# An antibody against a helical face of an MmcQ/YjbR protein

A phenylalanine sits on a helix of the target, an MmcQ/YjbR family DNA-binding protein from Vibrionaceae, offering an aromatic surface among acidic neighbours. The binder facing it is an antibody Fv. All structures and binding effects described here are computed estimates, which only experiments could confirm.

Target sequence: MCDEESRVIRNEYIDYLLAKPCCEDSFPFGPEAHVFKVFNKMFALIGYRNEQLSITLKAAPEDVTFLTEEFTSIERGYHMNKKHWITITPSSDITVSMIEAWIDDSYSLVTSKLTKLEKSQIKK

Starting design: VH: QITLKESGPTLVKPTQTLTLTCTFSGFSLSRGTVRLSWIRQPPGKALEWLASIQSTDLYMYNPSLKSRLTVTKDTSKNQVVLTMTNMDPVDTATYYCARVGNFNLDYWGQGTLVTVSS VL: DIQMTQSPSSLSTSVGDRVTITCRASQDVEDYVAWYQQKPGKAPKLLIYDADTLQSGVASRFSGSGSGTDFTFTISSLQPEDVATYFCQQFFSMPSTFGQGTKLEIK

A model of the two together, with the target as the first chain:
């Protein structure tokens, strides 16, 4: 169950994600899986696992290994390629700044594979 | 223009602690996707990755050297500091800092040779 | 740790020749391989990333290919300024690791 503080934190992450250029959101797997895409490529998913907020992001394979070993609250991505995705359950040892940086990383990883035309639309 | 420059002592005695500073310009580590790595190269040998800034608040270290390495940063001065304890003659190498791009090291400092001898 | 093994360790050839250097990873690294050029007394310079993508501002005679465990770096027509040591790096698994290098000389 989401409490008031968890709902406020979730909404702040949603706002941060929606501020990314050309971001589109949807609920393709039902109301508990909020998906964020850029040019139809997923870069984030916000959901709940065991009534706790979860954030799934694309990450460099090197970072997937590092982060999952460094933080018990970070796991390899559920229902995603386990070498390229992480799932974060926010906890006291993970700051908002860290999560926002990892959102930026995910967005950059996904947008690095876009066409020249698509990239030009993002830089507008 | 992106630049990086290593500074610190060029001669260190065995058991001493090495402190190197990377001063950079043309990019920021405050937030975003840009990261920085420390790499060393013993004379005539392969490059060895030492440490990277993974995020503003988080650092990665080569597991074989982790107990000896500390990285800190001062974003207001555009500096990253590497500290390596208990230096030994086998640690003689050129030490580089480099910017991490997307799965590459796209800009490198000129390097600084550190010699460890009594 | 993932080992990157380069071949050959040294190579001497003529201007205009095609140069091929290989790098083998001890485990699957997908396409997370970069290639660097290092001239004597200088810092390394990035040439190729993502196994086959040419860095901006790098001459088109340089190219890379491969995926998984076997990677190839090619100079299509060797120039005098290409005398250097070349090496690969994997960015798939921590710790990131480098090949031992290939020293390229002109006959």
């Amino acid at each position: 169950m989401c409490d008031e503080e968890s709902r406020v934190i979730r909404n702040e992450y949603i706002d941060y994600l929606l501020a990314k250029p050309c971001c589109e959101d949807s609920f393709p797997f039902g109301p508990e899986a909020h998906v964020f895409k850029v040019f139809n490529k997923m870069f984030a998913l916000i959901g709940y696992r065991n009534e706790q907020l979860s954030i799934t992001l694309k990450a460099a394979p090197e970072d997937v290994t590092f982060l999952t070993e460094e933080f018990t609250s970070i796991e390899r991505g559920y229902h995603m390629n386990k070498k390229h995705w992480i799932t974060i359950t926010p906890s006291s040892d993970i700051t908002v700044s860290m999560i926002e940086a990892w959102i930026d990383d995910s967005y950059s990883l996904v947008t690095s594979k876009l066409t020249k035309l698509e990239k030009s639309q993002i830089k507008k | 223009q992106i630049t990086l420059k290593e500074s610190g002592p060029t001669l260190v005695k065995p058991t001493q602690t090495l402190t190197l500073t990377c001063t950079f310009s043309g990019f920021s580590l405050s937030r975003g996707t840009v990261r920085l790595s420390w790499i060393r190269q013993p004379p005539g040998k392969a490059l060895e990755w030492l440490a990277s800034i993974q995020s503003t608040d988080l650092y990665m270290y080569n597991p074989s050297l982790k107990s000896r390495l500390t990285v800190t940063k001062d974003t207001s001065k555009n500096q990253v500091v590497l500290t390596m304890t208990n230096m030994d003659p086998v640690d003689t190498a050129t030490y580089y800092c480099a910017r991490v791009g997307n799965f590459n090291l796209d800009y490198w400092g000129q390097g600084t040779l550190v010699t460890v001898s009594s | 740790d993932i080992q990157m093994t380069q071949s050959p360790s040294s190579l001497s050839t003529s201007v205009g020749d095609r140069v091929t250097i290989t790098c083998r990873a001890s485990q699957d690294v997908e396409d997370y391989v970069a290639w660097y050029q290092q001239k004597p007394g200088k810092a390394p310079k990035l040439l190729i990333y993502d196994a086959d993508t040419l860095q901006s501002g790098v001459a088109s005679r340089f190219s890379g290919s491969g995926s998984g465990t076997d990677f190839t770096f090619t100079i299509s027509s060797l120039q005098p300024e290409d005398v250097a040591t070349y090496f690969c790096q994997q960015f798939f698994s921590m710790p990131s690791t480098f090949g031992q290098g290939t020293k390229l000389e002109i006959k």

Numbering runs sequentially along each chain, not by an antibody scheme. Binder residues are marked heavy or light.

At the start, heavy Leu58 and Met60 lie against that phenylalanine, target Phe66. Heavy Arg35 pairs with target Asp63 and Asp105, heavy Phe103 rests on target Ala60 and Leu109, and the light chain covers the area around target Pro61 and His84. Each trial makes one replacement in the running best, which is initially the starting design.

## The heavy-chain loops along the helices

Trial 1 changes heavy Tyr59 to Lys, in CDR-H2. Next to the running best, this variant is predicted to bind about equally well. Either side chain only grazes target Phe66. Elsewhere, heavy Thr33 gains a hydrogen bond to target Asp105 and light Asp31 a salt bridge to target Lys113, while heavy Gln54 lets go of target Asp63 and Trp102. These shifts may offset one another, and the starting design stays.

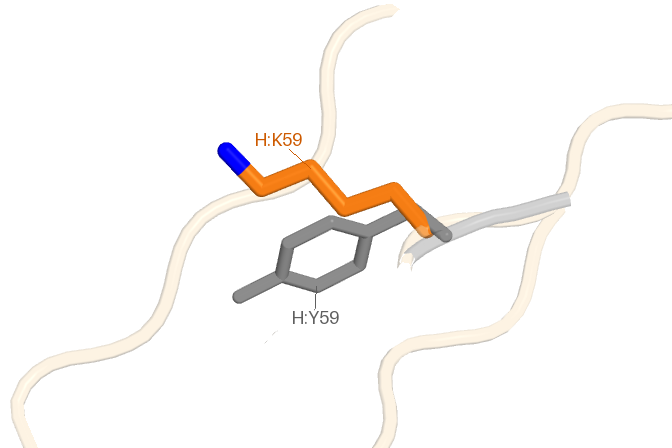
Heavy Tyr59 to Lys, with the old side chain gray and the new one orange; target residues, blue in close-ups, are too distant to appear here. The close-ups each come from a single predicted structure, whose polar contacts are dashed; the description keeps to bonds found in a majority of the models.

Trial 2 changes heavy Asn102 to His, in CDR-H3. By the model's reckoning, the variant is about as good a binder as the running best. Asparagine hardly reaches target Ser112, whereas histidine hydrogen-bonds to it and lies against both it and target Leu109. Heavy Thr33, however, loses its packing with target Asp105. Added contacts need not add up to a better design, and the replacement is left behind.

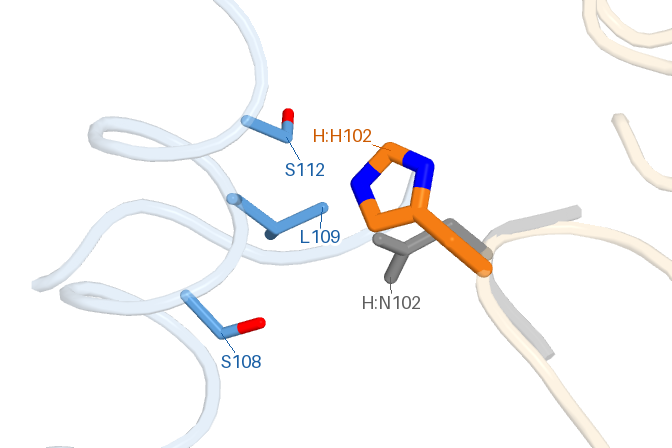
Heavy Asn102 to His, with target Ser108, Leu109 and Ser112.

Trial 3 introduces heavy Leu58 to Trp, in CDR-H2, and what you get is a steep decline in predicted binding. Leucine fits against target Phe66 and Phe71, a natural setting for a branched hydrocarbon. With tryptophan, the antibody cannot be placed reliably on the target, so there are no new contacts to interpret. The rigid double ring is plausibly too large for the space. Leucine stays.

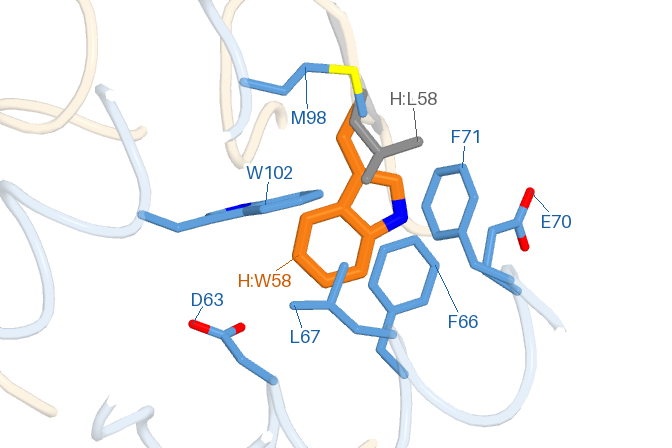
Heavy Leu58 to Trp, laid onto the earlier design's pose, among target residues including Phe66, Leu67, Phe71 and Met98.

## Around the target's Glu62 and Asp63

Trial 4 changes light Phe91 to Lys, in CDR-L3. It would seem that this leaves predicted affinity far higher, and the variant becomes the running best. Both residues only brush target Glu62. Heavy Phe103 gains packing against target Asp105, and heavy Gln54 loses its contacts with target Asp63 and Trp102. The contacts do not explain so large a gain. A positive charge may suit this acidic neighbourhood, although the lysine forms no salt bridge with the target.

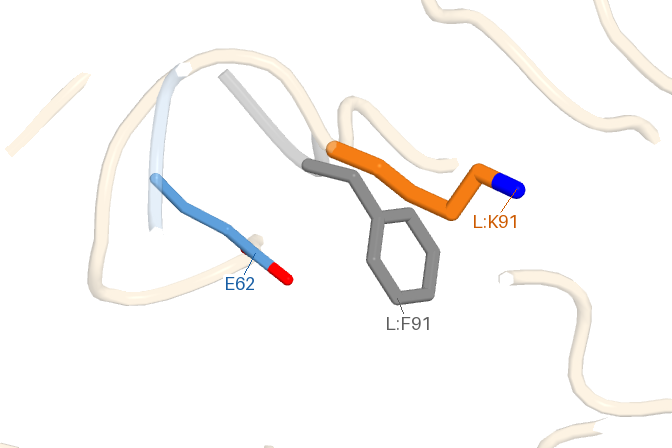
Light Phe91 to Lys, with target Glu62.

Trial 5 changes heavy Arg35 to Asp, in CDR-H1. For this variant, we'd expect binding to be far weaker than the running best's. Arginine's broad, positive tip forms salt bridges with target Asp63 and Asp105, linking separate helices. The aspartate variant has no dependable bound structure. The likely reason is that it removes those bridges and brings a negative charge toward an already negative patch. Arginine is retained.

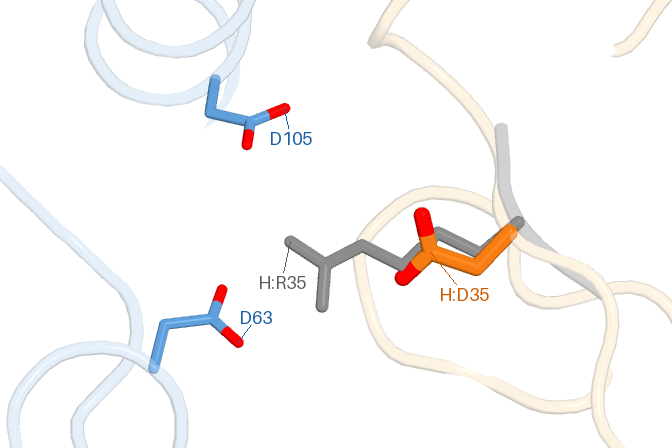
Heavy Arg35 to Asp, laid onto the earlier design's pose, with target Asp63 and Asp105.

## The Phe66 patch and the Pro61 edge

Trial 6 returns to heavy Tyr59 to Lys, now alongside light Lys91. Next to the running best, this variant is predicted to bind better, and it is carried forward. Lysine, like tyrosine, only skims target Phe66, and no contact change accounts for the gain. The same replacement is neutral in trial 1, so its value appears to depend on the rest of the design.

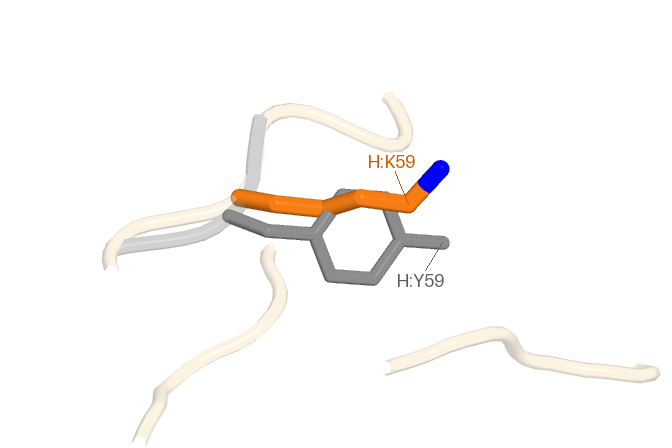
Heavy Tyr59 to Lys, with no target residue near enough to draw.

Trial 7 changes light Tyr32 to Asn, in CDR-L1. By the model's reckoning, this binder is roughly the equal of the running best. The tyrosine ring lies against target Pro61 and His84, while the shorter asparagine keeps only a glancing contact with the proline. Aromatic rings often pair well with proline, but this pairing seems to contribute little. The running best keeps tyrosine.

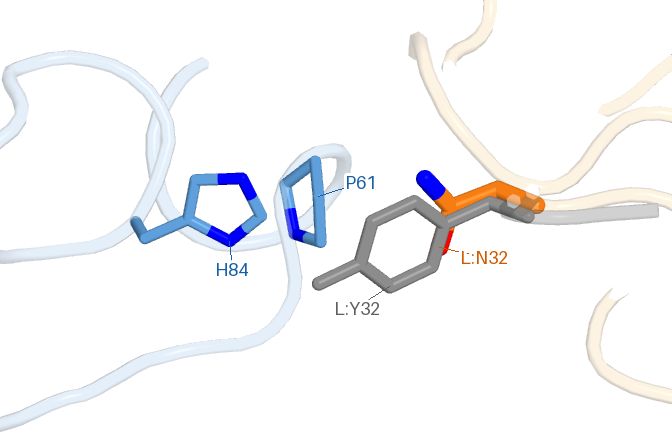
Light Tyr32 to Asn, with target Pro61 and His84.

Trial 8 introduces heavy Met60 to Ala, in CDR-H2, and what you get is no real shift in computed binding. Alanine still rests against target Phe66, as methionine does. Since a lone methyl group preserves the contact, the rest of methionine's flexible chain is probably dispensable. With nothing gained, methionine stays.

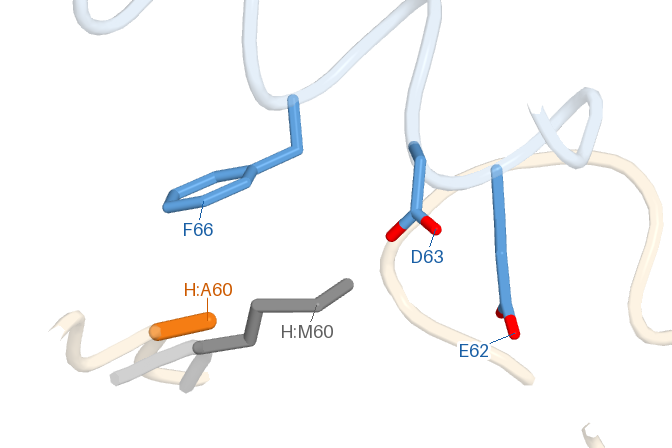
Heavy Met60 to Ala, with target Glu62, Asp63 and Phe66.

Trial 9 changes heavy Met60 to Trp. This would seem to leave modelled affinity about where it was. Tryptophan keeps the contact with target Phe66 and adds a hydrogen bond to target Asp63, while heavy Thr56 settles against target Ser97. The replacement is not kept. Small, medium and large side chains all perform alike here, which suggests more room than at heavy position 58.

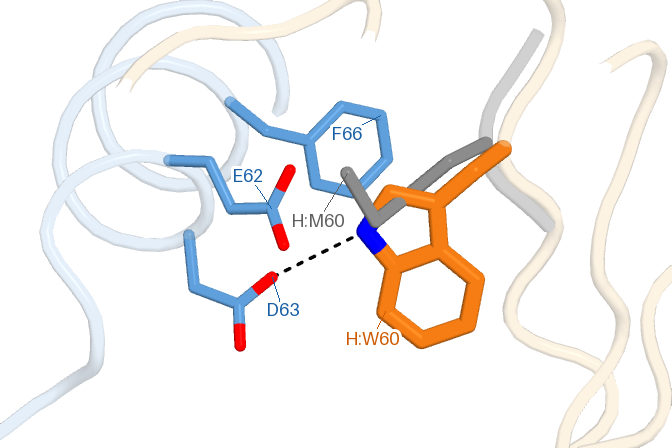
Heavy Met60 to Trp, with target Glu62, Asp63 and Phe66.

Trial 10 changes light Tyr32 to His. We'd expect this variant's binding to be on par with the running best's. The smaller ring still lies on target Pro61 but gives up tyrosine's packing with target His84. Together with the asparagine result, this suggests that the position is tolerant. Tyrosine again remains.

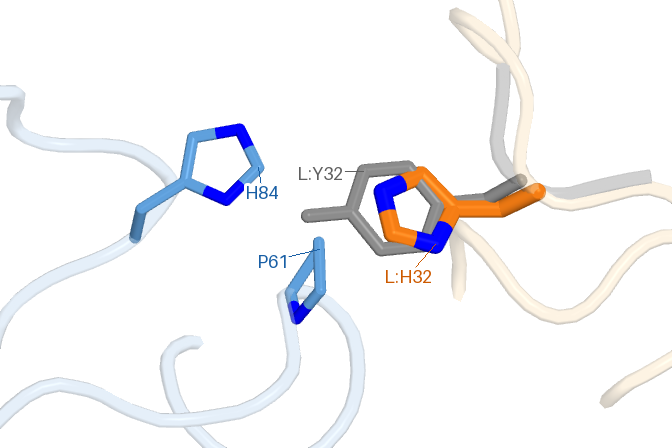
Light Tyr32 to His, with target Pro61 and His84.

## The helix carrying Asp104 and Asp105

Trial 11 changes heavy Phe103 to Pro, in CDR-H3. Next to the running best, the variant is predicted to bind far worse. Phenylalanine lies across target Asp105 and Leu109, whereas proline holds no lasting contact with the target. Heavy Arg35 also loses its salt bridge to target Asp105. Proline both removes a broad hydrophobic surface and restricts the backbone, so lost packing and an altered loop may each contribute. Phenylalanine is retained.

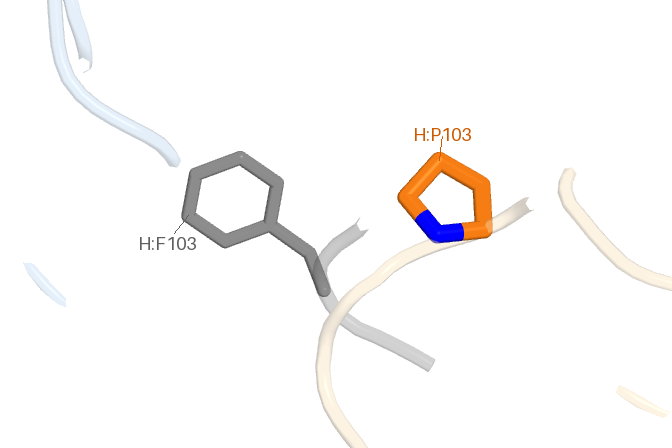
Heavy Phe103 to Pro, with the old binder laid onto the new pose and no target residue near enough to draw.

Trial 12 changes heavy Gly32 to Lys, in CDR-H1. By the model's reckoning, it binds about as well as the running best. Glycine has no consistent target contact, while lysine stretches along target Glu100, Ala101 and Asp104 and forms a salt bridge with the glutamate. Heavy Thr56 and Leu58 gain packing with target Ser97 and Met98 respectively, and heavy Lys66 pairs with target Glu70, though heavy Thr33 slips off target Asp105. The cost of immobilizing lysine and stripping water from charges may cancel the gains. Glycine stays.

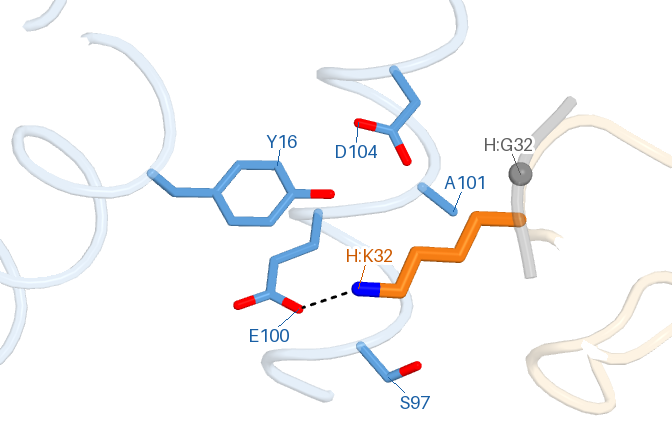
Heavy Gly32 to Lys, with target Tyr16, Ser97, Glu100, Ala101 and Asp104.

Trial 13 introduces heavy Arg35 to Tyr, and the result is a sharp decline in predicted binding. The salt bridges to target Asp63 and Asp105 disappear, and tyrosine finds no stable contact in their place. Because a neutral residue fares badly just as aspartate does, repulsion alone cannot explain both trials. Losing arginine's charge pairing is the likelier shared cause, and arginine stays.

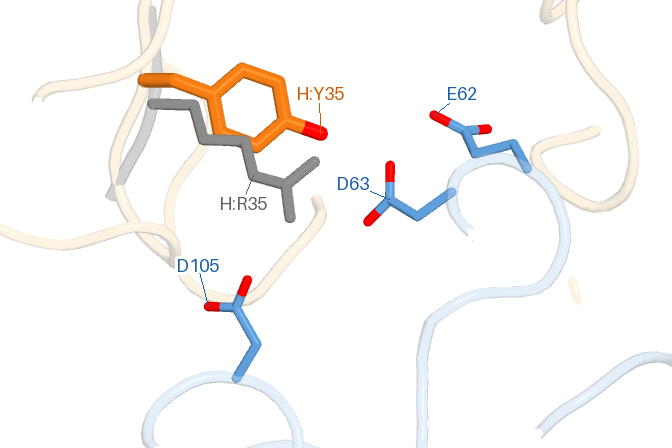
Heavy Arg35 to Tyr, with target Glu62, Asp63 and Asp105.

## CDR-L3 and CDR-H1 on neighbouring helices

Trial 14 changes light Phe92 to Tyr, in CDR-L3. It would seem that predicted affinity stays about where it was. Both rings rest on target Pro61 and Lys83, and both residues hydrogen-bond to target Glu62, backbone to backbone. That bond does not involve the side chain, and the added hydroxyl finds no target partner. Phenylalanine remains.

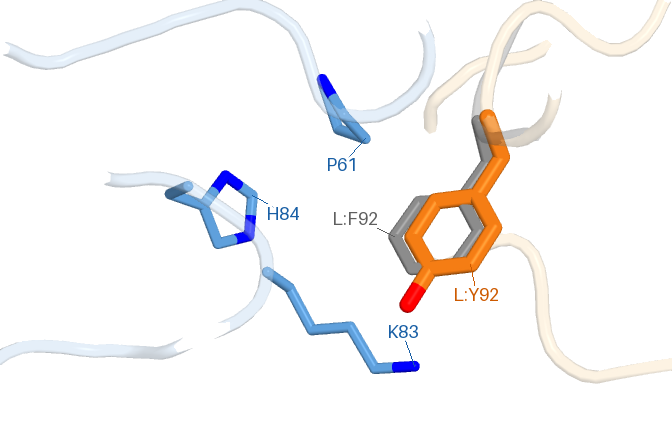
Light Phe92 to Tyr, with target Pro61, Lys83 and His84.

Trial 15 changes light Met94 to Tyr, in the same loop. For this variant, we'd expect stronger binding than the running best's, and it is carried forward. Methionine lies against target Phe66 alone. Tyrosine covers both target Thr65 and Phe66 and adds a hydrogen bond with the threonine that involves the backbone. Elsewhere, heavy Lys66 in the framework forms a salt bridge with target Glu70, and heavy Phe103 regains target Ala60. A broad ring probably covers this stretch of helix better than a slender chain does.

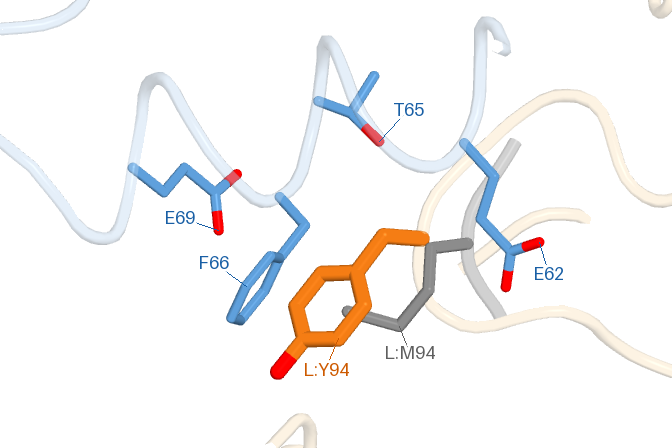
Light Met94 to Tyr, with target Glu62, Thr65, Phe66 and Glu69.

Trial 16 changes heavy Thr33 to Glu, in CDR-H1. Next to the running best, the variant is computed to bind about equally well. Threonine sits against target Asp104 and Asp105. Glutamate loses that packing and puts its negative charge near target Asp104. The contacts do not explain the lack of a penalty, though water may screen the charges. Threonine stays.

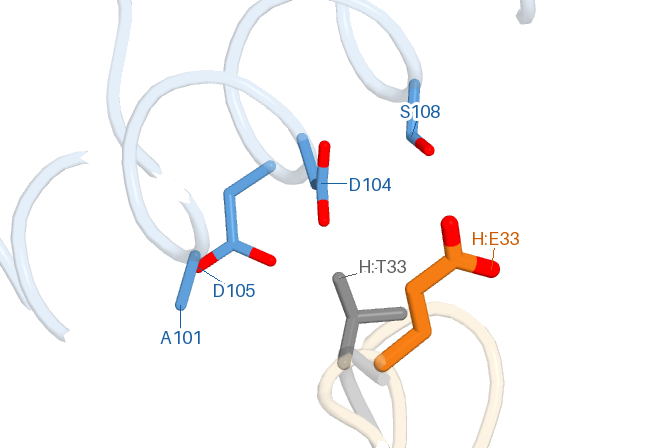
Heavy Thr33 to Glu, with target Ala101, Asp104, Asp105 and Ser108.

Trial 17 changes light Tyr94 to Thr. By the model's reckoning, the variant is a weaker binder than the running best. Threonine hydrogen-bonds to the backbone of target Glu62 but gives up tyrosine's contacts with target Thr65 and Phe66, and heavy Phe103 loses target Ala60. A small polar residue apparently cannot make up for the ring's coverage, which fits tyrosine's advantage over methionine. Tyrosine is retained.

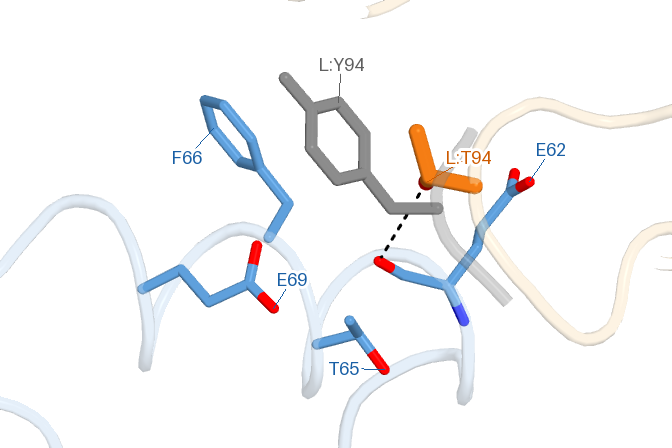
Light Tyr94 to Thr, with target Glu62, Thr65, Phe66 and Glu69.

## The interface as a whole

The best design overall is the variant from trial 15, which carries light Phe91 to Lys, heavy Tyr59 to Lys and light Met94 to Tyr. It is predicted to bind far better than the start, and its interface is modelled with confidence.

Final design: VH: QITLKESGPTLVKPTQTLTLTCTFSGFSLSRGTVRLSWIRQPPGKALEWLASIQSTDLKMYNPSLKSRLTVTKDTSKNQVVLTMTNMDPVDTATYYCARVGNFNLDYWGQGTLVTVSS VL: DIQMTQSPSSLSTSVGDRVTITCRASQDVEDYVAWYQQKPGKAPKLLIYDADTLQSGVASRFSGSGSGTDFTFTISSLQPEDVATYFCQQKFSYPSTFGQGTKLEIK

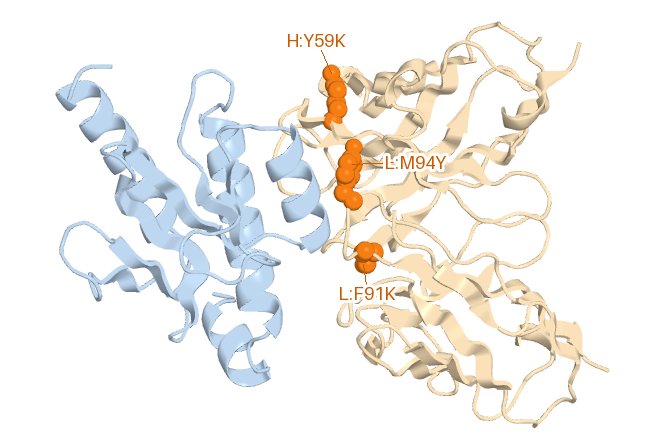
The whole final complex, with the target pale blue, the binder pale orange and the side chains that differ from the start shown as orange spheres.

The predictions favor an interface carried by arginine at heavy 35, paired with target Asp63 and Asp105, with hydrophobic packing around it. That means a moderately sized leucine at heavy 58 against target Phe66 and Phe71, phenylalanine at heavy 103 against target Ala60, Asp105 and Leu109, and tyrosine at light 94 over target Thr65 and Phe66.

They also favor lysine at light 91 and, with that in place, at heavy 59, although neither makes a close target contact. Positive charge does not help everywhere, as heavy 32 shows. That position, heavy 33, 60 and 102, and light 32 and 92 accept the replacements tried without clear gain or loss. What the predictions advise against is an acidic or neutral aromatic residue at heavy 35, tryptophan's bulk at heavy 58, proline at heavy 103, and a small polar side chain in place of the ring at light 94.